# Mutating a nanobody against a winged helix-turn-helix regulator

The starting design is a 119-residue nanobody modelled against a winged helix-turn-helix transcriptional regulator from the Parcubacteria group. All structures and outcomes here are computed, and none has been tested experimentally.

Target: MNIKTWVKIFKALGNEGRIKILKFLFDGKERTVSEIKDEIGISLKATSKHLISLDNLGFLESSGKNGRVWYKIDLSSHPKVKEILRRIF

Starting design: QVQLVESGGGMVQPGGSLRLSCAASGFTVDDYFMSWVRRAPGKGPEWVSYILPDSGKTLYADSVKGRFTISRDNAKNTLYLQMNSLKPEDTALYYCARHSDETDEVEYWGQGTQVTVSS

The two are predicted to dock like this:
């Protein structure tokens, strides 16, 4: 993994909302954007932007069911990030 | 002021293809969570395809995965649904939907376009 990729990861993790989302999803359960919004206490729009950003980094798996988008953690392609988060969550 | 106008429906035989269009006005399609929803006779709504804002990541119901493709053309402000390998069970009124960025529920619907798959 190159240094530029680590910089992107650490910049993404350097956000309170995104850390709270990852912590909430770390149990592996699939949750709606609304459920995540309620847990972290910010707007739906802000929550969705964080989720899209984390999804683009390859940290989440998204699926469409019953008119909603569901997210769960998926760090299988980022084992070092998974280990770091496991130690701090 | 927000309008969604679906078109491109029609009658096709099983195995056929159709492309649905949804012309949007009053907003920019890539700013919103958009979906295609269908209602078969006597049934409730079924979400078949989704496209996320900005990134444009696409999601599909299992019933249409591999056969349907959602896309958008931001220059034309238009959402598409390419439907291949159509089956009789795909017969439905198809709606374009814009979801609220405050509640995530559908906020606006089009009038729908009918797709009929029959021998």
């Amino acid at each position: 993994m190159n240094i530029k990729t680590w910089v992107k990861i650490f910049k993404a993790l350097g956000n309170e909302g995104r850390i709270k989302i990852l912590k909430f999803l770390f149990d592996g359960k699939e949750r709606t954007v609304s459920e995540i919004k309620d847990e972290i206490g910010i707007s739906l729009k802000a929550t969705s932007k964080h989720l899209i950003s984390l999804d683009n980094l390859g940290f989440l798996e998204s699926s469409g069911k019953n008119g909603r988008v569901w997210y769960k953690i998926d760090l299988s392609s980022h084992p070092k990030v998974k280990e770091i988060l496991r130690r701090i969550f | 002021q927000v309008q969604l106008v679906e078109s491109g429906g029609g009658m096709v035989q099983p195995g056929g293809s159709l492309r649905l269009s949804c012309a949007a006005s009053g907003f920019t399609v890539d700013d919103y969570f958009m979906s295609w929803v269908r209602r078969a006779p006597g049934k409730g709504p079924e979400w078949v395809s989704y496209i996320l804002p900005d990134s444009g990541k696409t999601l599909y119901a299992d019933s249409v995965k591999g056969r349907f493709t959602i896309s958008r053309d931001n220059a034309k402000n238009t959402l598409y649904l390419q439907m291949n390998s159509l089956k009789p069970e795909d017969t439905a009124l198809y709606y374009c939907a814009r979801h609220s960025d405050e509640t995530d529920e559908v906020e606006y619907w089009g009038q729908g376009t009918q797709v009929t798959v029959s021998s």

Numbering runs sequentially along each chain, not by an antibody scheme. Mutations are always in the binder.

The nanobody sits across the target's strands, the loop joining them and nearby helices. In CDR1, the first binding loop, F33 rests on target V69, while framework W47 meets target N66 and G67. In CDR2, Y50 hydrogen-bonds to the target backbone at K65 and G67, L52 touches target I52, K57 pairs with target D55, and L59 lies against the strands. In CDR3, H99 meets target G67, D104 meets target L44, and E105 forms a salt bridge with target R68.

Each design is compared with the incumbent, the best so far.

## F33->Q/Y50->K

Q: Can flexible polar side chains replace two aromatics?

A: Predicted binding is greatly reduced, with no reliable pose. Losing the rings that cover target V69, G64 and G67 probably removes useful packing.

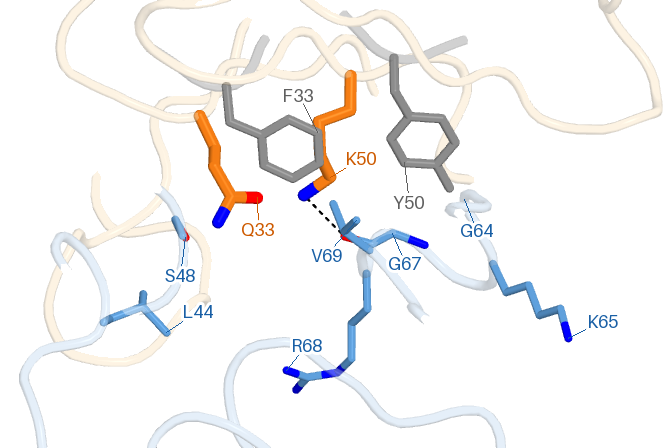
Y50->K/F33->Q near target G64, G67 and V69, with old side chains gray, new ones orange and target residues blue. Each close-up shows one of several predicted models, with close polar atoms joined by dashes; only those that persist from model to model count as bonds in the text.

## F33->L/L52->W/E102->I/E105->W

Q: What follows from hydrophobic substitutions in all three loops?

A: The design scores far below the incumbent, and its placement is uncertain. Tryptophan cannot keep the salt bridge to target R68, but any of the mutations could be responsible.

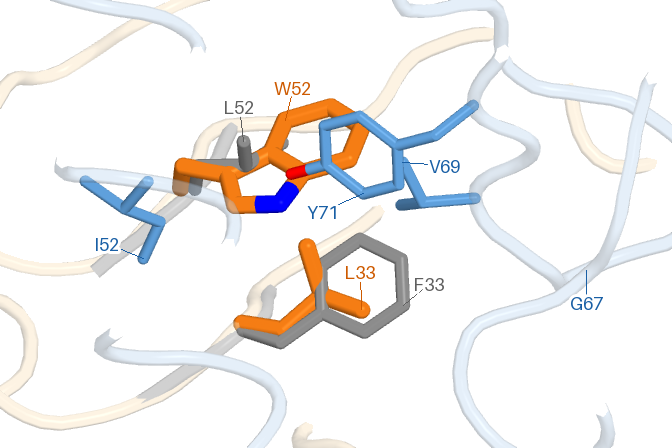
L52->W/F33->L laid onto the earlier pose, near target I52 and V69.

## Y50->T/E105->Y

Q: How do threonine at 50 and tyrosine at 105 fare?

A: Predicted binding is weaker, and no dependable pose emerges. Threonine may be too short to reach the target backbone as Y50 does, though its effect is not isolated.

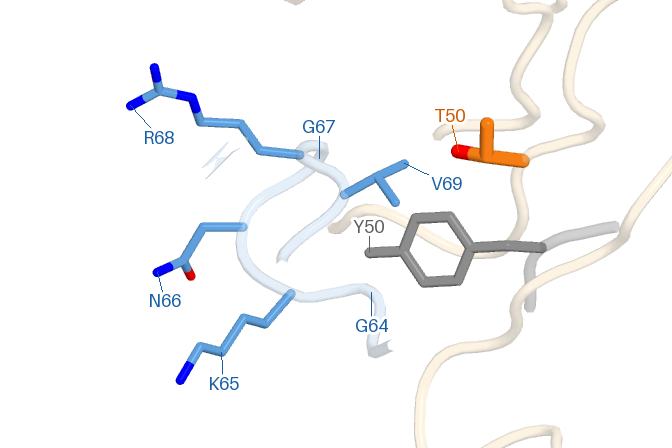
Y50->T beside target G64, K65 and G67.

## L59->N/E105->D

Q: What about a polar residue at 59 and a shorter acid at 105?

A: The pair is predicted to impair binding severely, leaving the new contacts unclear. Asparagine may cover target V69 poorly, and aspartate has less reach toward target R68.

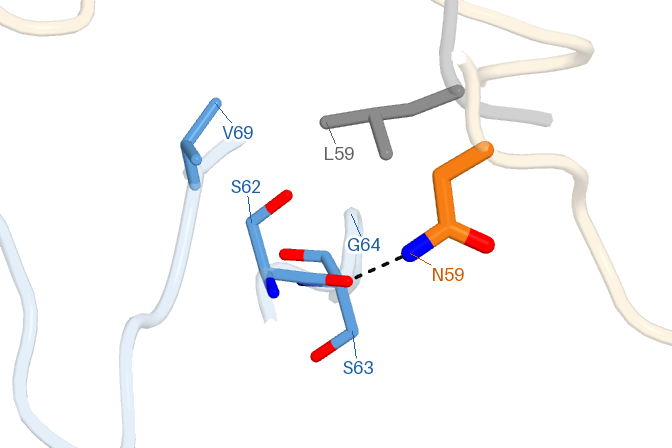
L59->N beside target S63, G64 and V69.

## F33->Y

Q: What does adding a hydroxyl to this ring do?

A: Predicted binding is improved, and Y33 is carried forward. The ring stays on target V69 and adds packing and a hydrogen bond with target S48, a likely source of the gain. Elsewhere, binder Y50 reaches target V69 and binder D104 pairs with target R68, while contacts with target N66 and G67 thin out.

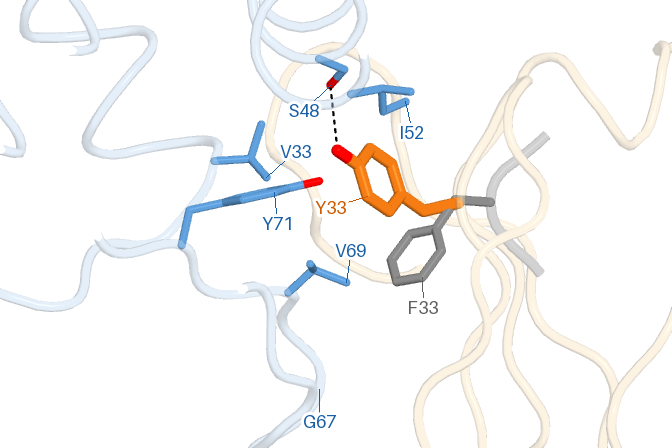
F33->Y near target S48 and V69.

## L52->H/P53->I/H99->Q/D101->E

Q: How do these changes to CDR2 and CDR3 combine?

A: Predicted binding is much weaker, without a trustworthy pose. Binder L52 and P53 sit on target V69 and I52 in the incumbent, so disturbing that nonpolar patch is one possible cause.

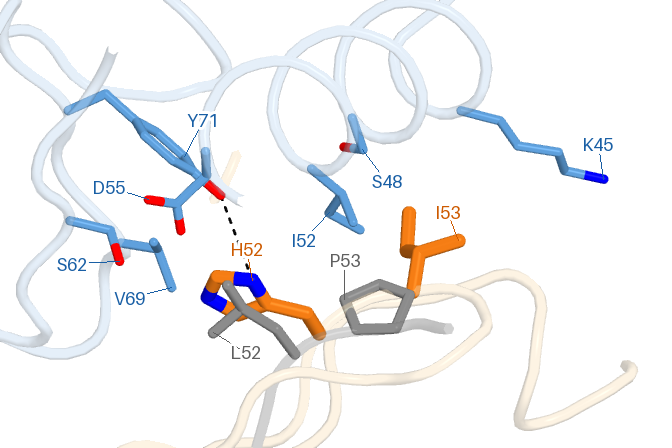
L52->H/P53->I near target I52 and V69.

## Y33->R/Y50->W

Q: Can arginine and tryptophan stand in for these tyrosines?

A: The design scores far below the incumbent and cannot be placed reliably. Charge beside target V69, or extra bulk against target G64 and G67, may fit poorly.

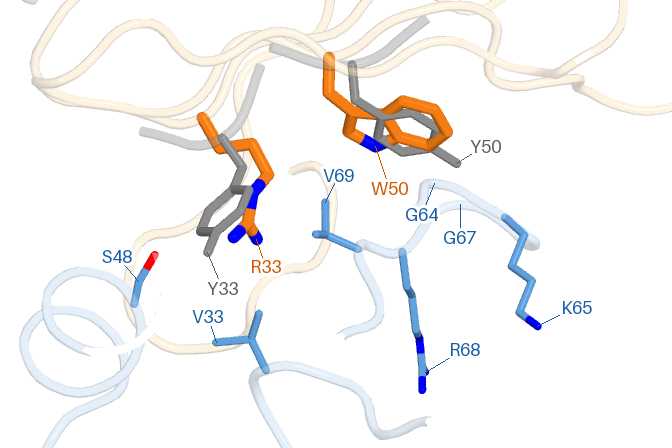
Y50->W/Y33->R near target S48, G67 and V69.

## Y33->F/L52->W/K57->D/E102->R

Q: What happens when two aromatic substitutions accompany two charge reversals?

A: Predicted binding is sharply reduced, and the geometry is unresolved. The hydroxyl that bonds to target S48 is gone, and an acid replaces the lysine paired with target D55, plausibly causing repulsion.

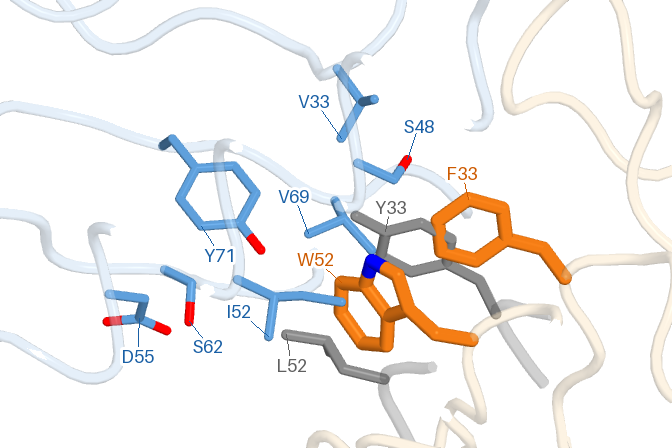
Y33->F/L52->W near target S48, I52 and V69.

## L52->F/E105->G

Q: What comes of enlarging residue 52 while removing the side chain at 105?

A: The design is predicted to bind more weakly. F52 keeps target V69 and adds target I52 and S62, while G105 gives up the salt bridge to target R68 and binder L59 leaves target G64. This comparison cannot separate the two mutations.

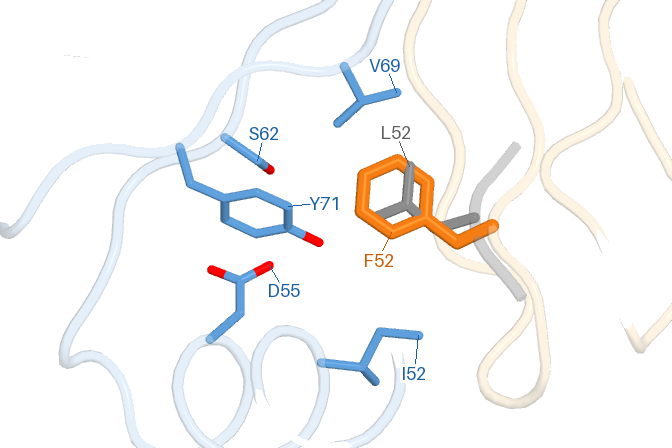
L52->F near target I52, S62 and V69.

## D104->G

Q: How much does this aspartate matter?

A: Predicted binding is essentially unchanged, and the incumbent stays. D104 bonds to the backbone of target S34, touches target L44 and pairs with target R68, whereas glycine only grazes the surface. Those contacts may just repay the cost of taking a charge out of water.

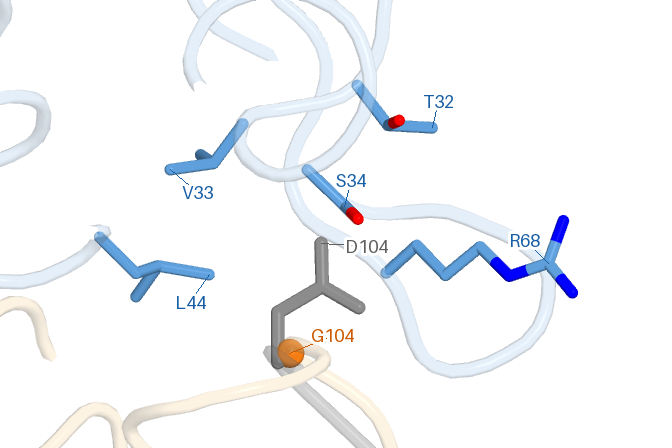
D104->G near target S34, L44 and R68.

## Y33->W/H99->V/E102->D/E105->R

Q: How does a larger ring at 33 fare alongside three CDR3 mutations?

A: Predicted binding is far weaker, with no clear docking arrangement. Tryptophan lacks the hydroxyl that meets target S48, and R105 could repel target R68; neither explanation is tested alone.

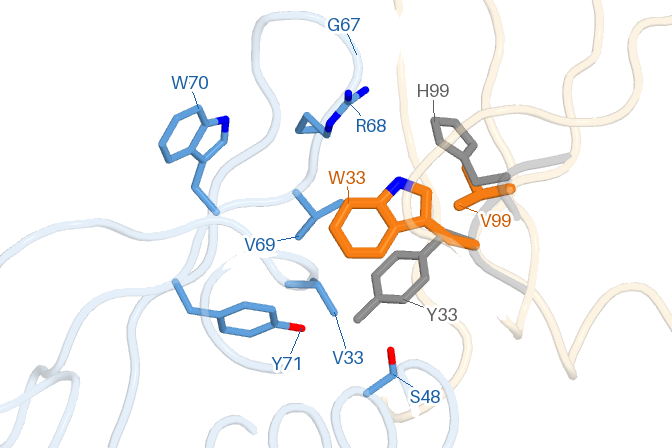
Y33->W/H99->V laid onto the earlier pose, near target S48, G67 and V69.

## Y33->R/L59->K/D101->S/E102->D

Q: What does a more positively charged binding surface do?

A: These mutations are predicted to impair binding heavily, and the pose is uncertain. Binder Y33 and L59 both cover target V69, a nonpolar side chain that probably suits charged neighbours poorly.

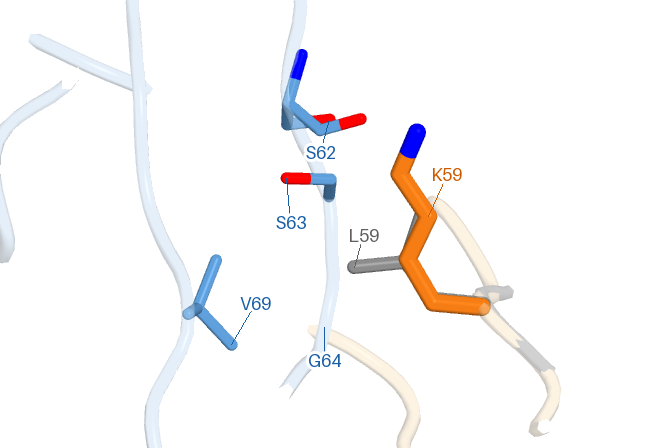
L59->K laid onto the earlier pose, near target S63 and V69.

## E105->G/E107->D

Q: What if one CDR3 acid is removed and another shortened?

A: The design is predicted to bind more tightly, and both mutations are kept. G105 loses the salt bridge to target R68, residue 107 has no steady contact before or after, and binder Y33 moves its hydrogen bond from target S48 to Y71. The contacts do not readily explain the gain.

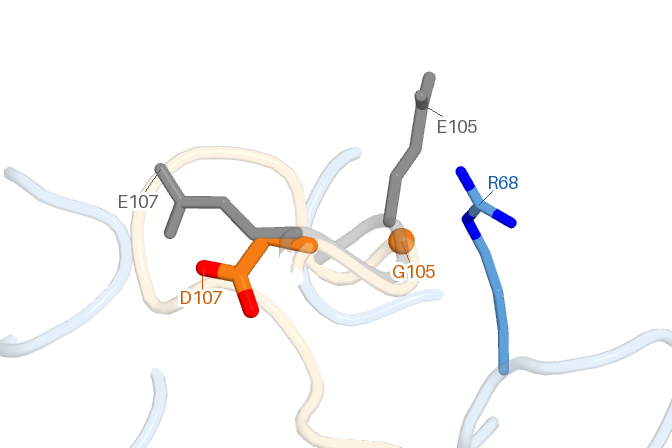
E105->G/E107->D with target R68.

## L52->H/P53->I/D54->G/T103->N

Q: What follows from rewriting three consecutive CDR2 residues along with residue 103?

A: The design scores far below the incumbent and lacks a convincing pose. Removing proline and adding glycine may loosen the loop that meets target I52 and V69.

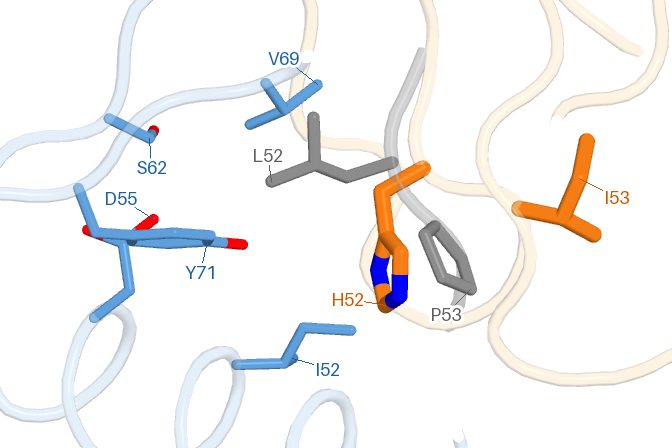
L52->H/P53->I laid onto the earlier pose, near target I52 and V69.

## L52->Y

Q: How does tyrosine alone fare at 52?

A: Predicted binding is greatly reduced. Y52 keeps target V69, adds target I52 and hydrogen-bonds to target Y71. Binder Y33 trades its bond to target Y71 for one to S48, binder Y50 loses its bond to target K65, and binder P53 leaves target I52. These exchanges do not clearly account for the drop.

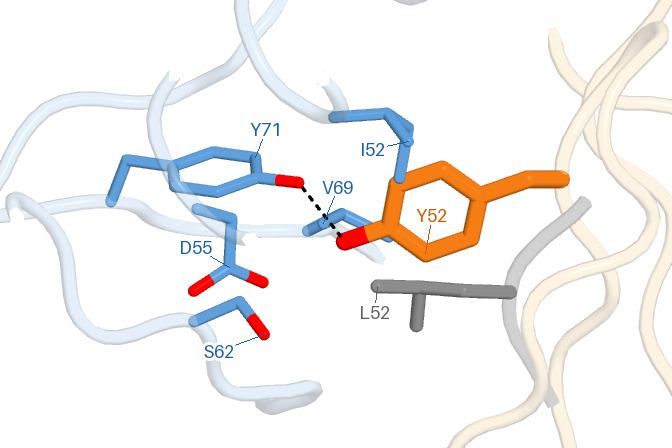
L52->Y near target I52, V69 and Y71.

## L52->F

Q: And phenylalanine alone, without the hydroxyl?

A: Predicted binding is again much weaker. The ring extends from target V69 to S62 and Y71, while binder Y50 loses its backbone bond to target K65. Touching more of the target need not mean fitting it better.

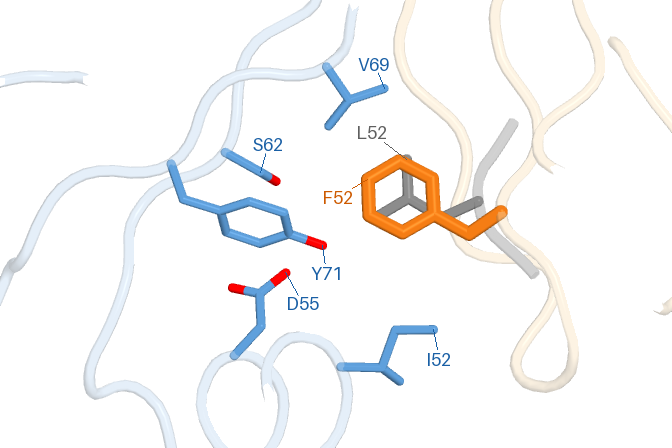
L52->F near target S62, V69 and Y71.

## L52->F/G56->D/D104->G/V106->P

Q: What happens when that phenylalanine comes with three other loop mutations?

A: Predicted binding is stronger, and all four are kept. F52 contacts target I52, V69 and Y71. D56 makes no steady contact, G104 gives up the aspartate's bonds, and P106 just brushes target G67. Binder D31 gains a salt bridge with target K45, and binder Y33 spreads onto target V33 and L44.

The bond from binder Y50 to target K65 disappears here too, so its loss alone cannot explain the previous two results. Altered loop shapes may accommodate the ring, but no single mutation earns the credit.

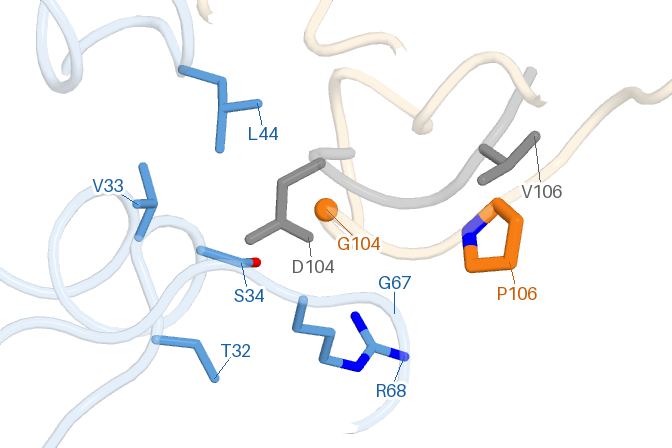
D104->G/V106->P near target S34, G67 and R68.

## The final design

The overall best design is: QVQLVESGGGMVQPGGSLRLSCAASGFTVDDYYMSWVRRAPGKGPEWVSYIFPDSDKTLYADSVKGRFTISRDNAKNTLYLQMNSLKPEDTALYYCARHSDETGGPDYWGQGTQVTVSS

It carries F33->Y/L52->F/G56->D/D104->G/E105->G/V106->P/E107->D, has a confidently modelled interface, and is predicted to bind far more tightly than the start.

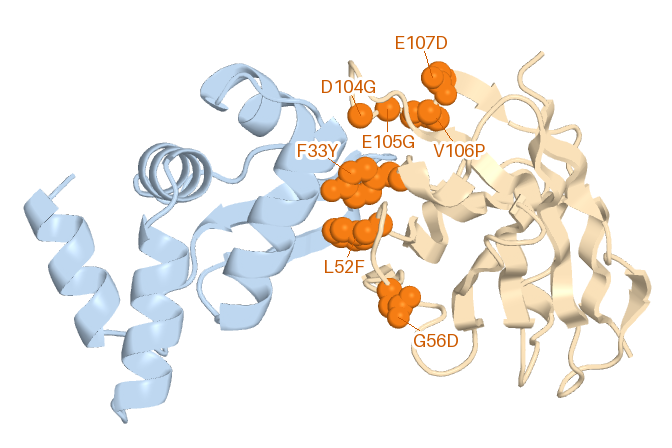
The final complex, with the target pale blue, the binder pale orange and side chains that differ from the start as orange spheres.

## What this target wants from a binder

The predictions favor aromatic and nonpolar cover around target V69, supplied by binder Y33, Y50, F52 and L59. Tyrosine at 33 has the clearest support, combining packing with a hydrogen bond to target S48. Binder W47, Y50 and H99 hold the target loop at G67. Around this core, binder D31, D54 and K57 pair with target K45, K49 and D55 respectively, although none of these pairs is tested alone.

In CDR3, the favored design has glycines at 104 and 105, and the backbone of binder E102 and T103 bonds to target S34, K37 and R68. Salt bridges to target R68 appear dispensable.

The predictions disfavor combinations that put positive charge at binder 33, 50 or 59, replace Y50 or P53, or reverse the charge at 57. At 52, leucine is preferred to phenylalanine or tyrosine introduced alone; phenylalanine is favored only alongside the mutations at 56, 104 and 106.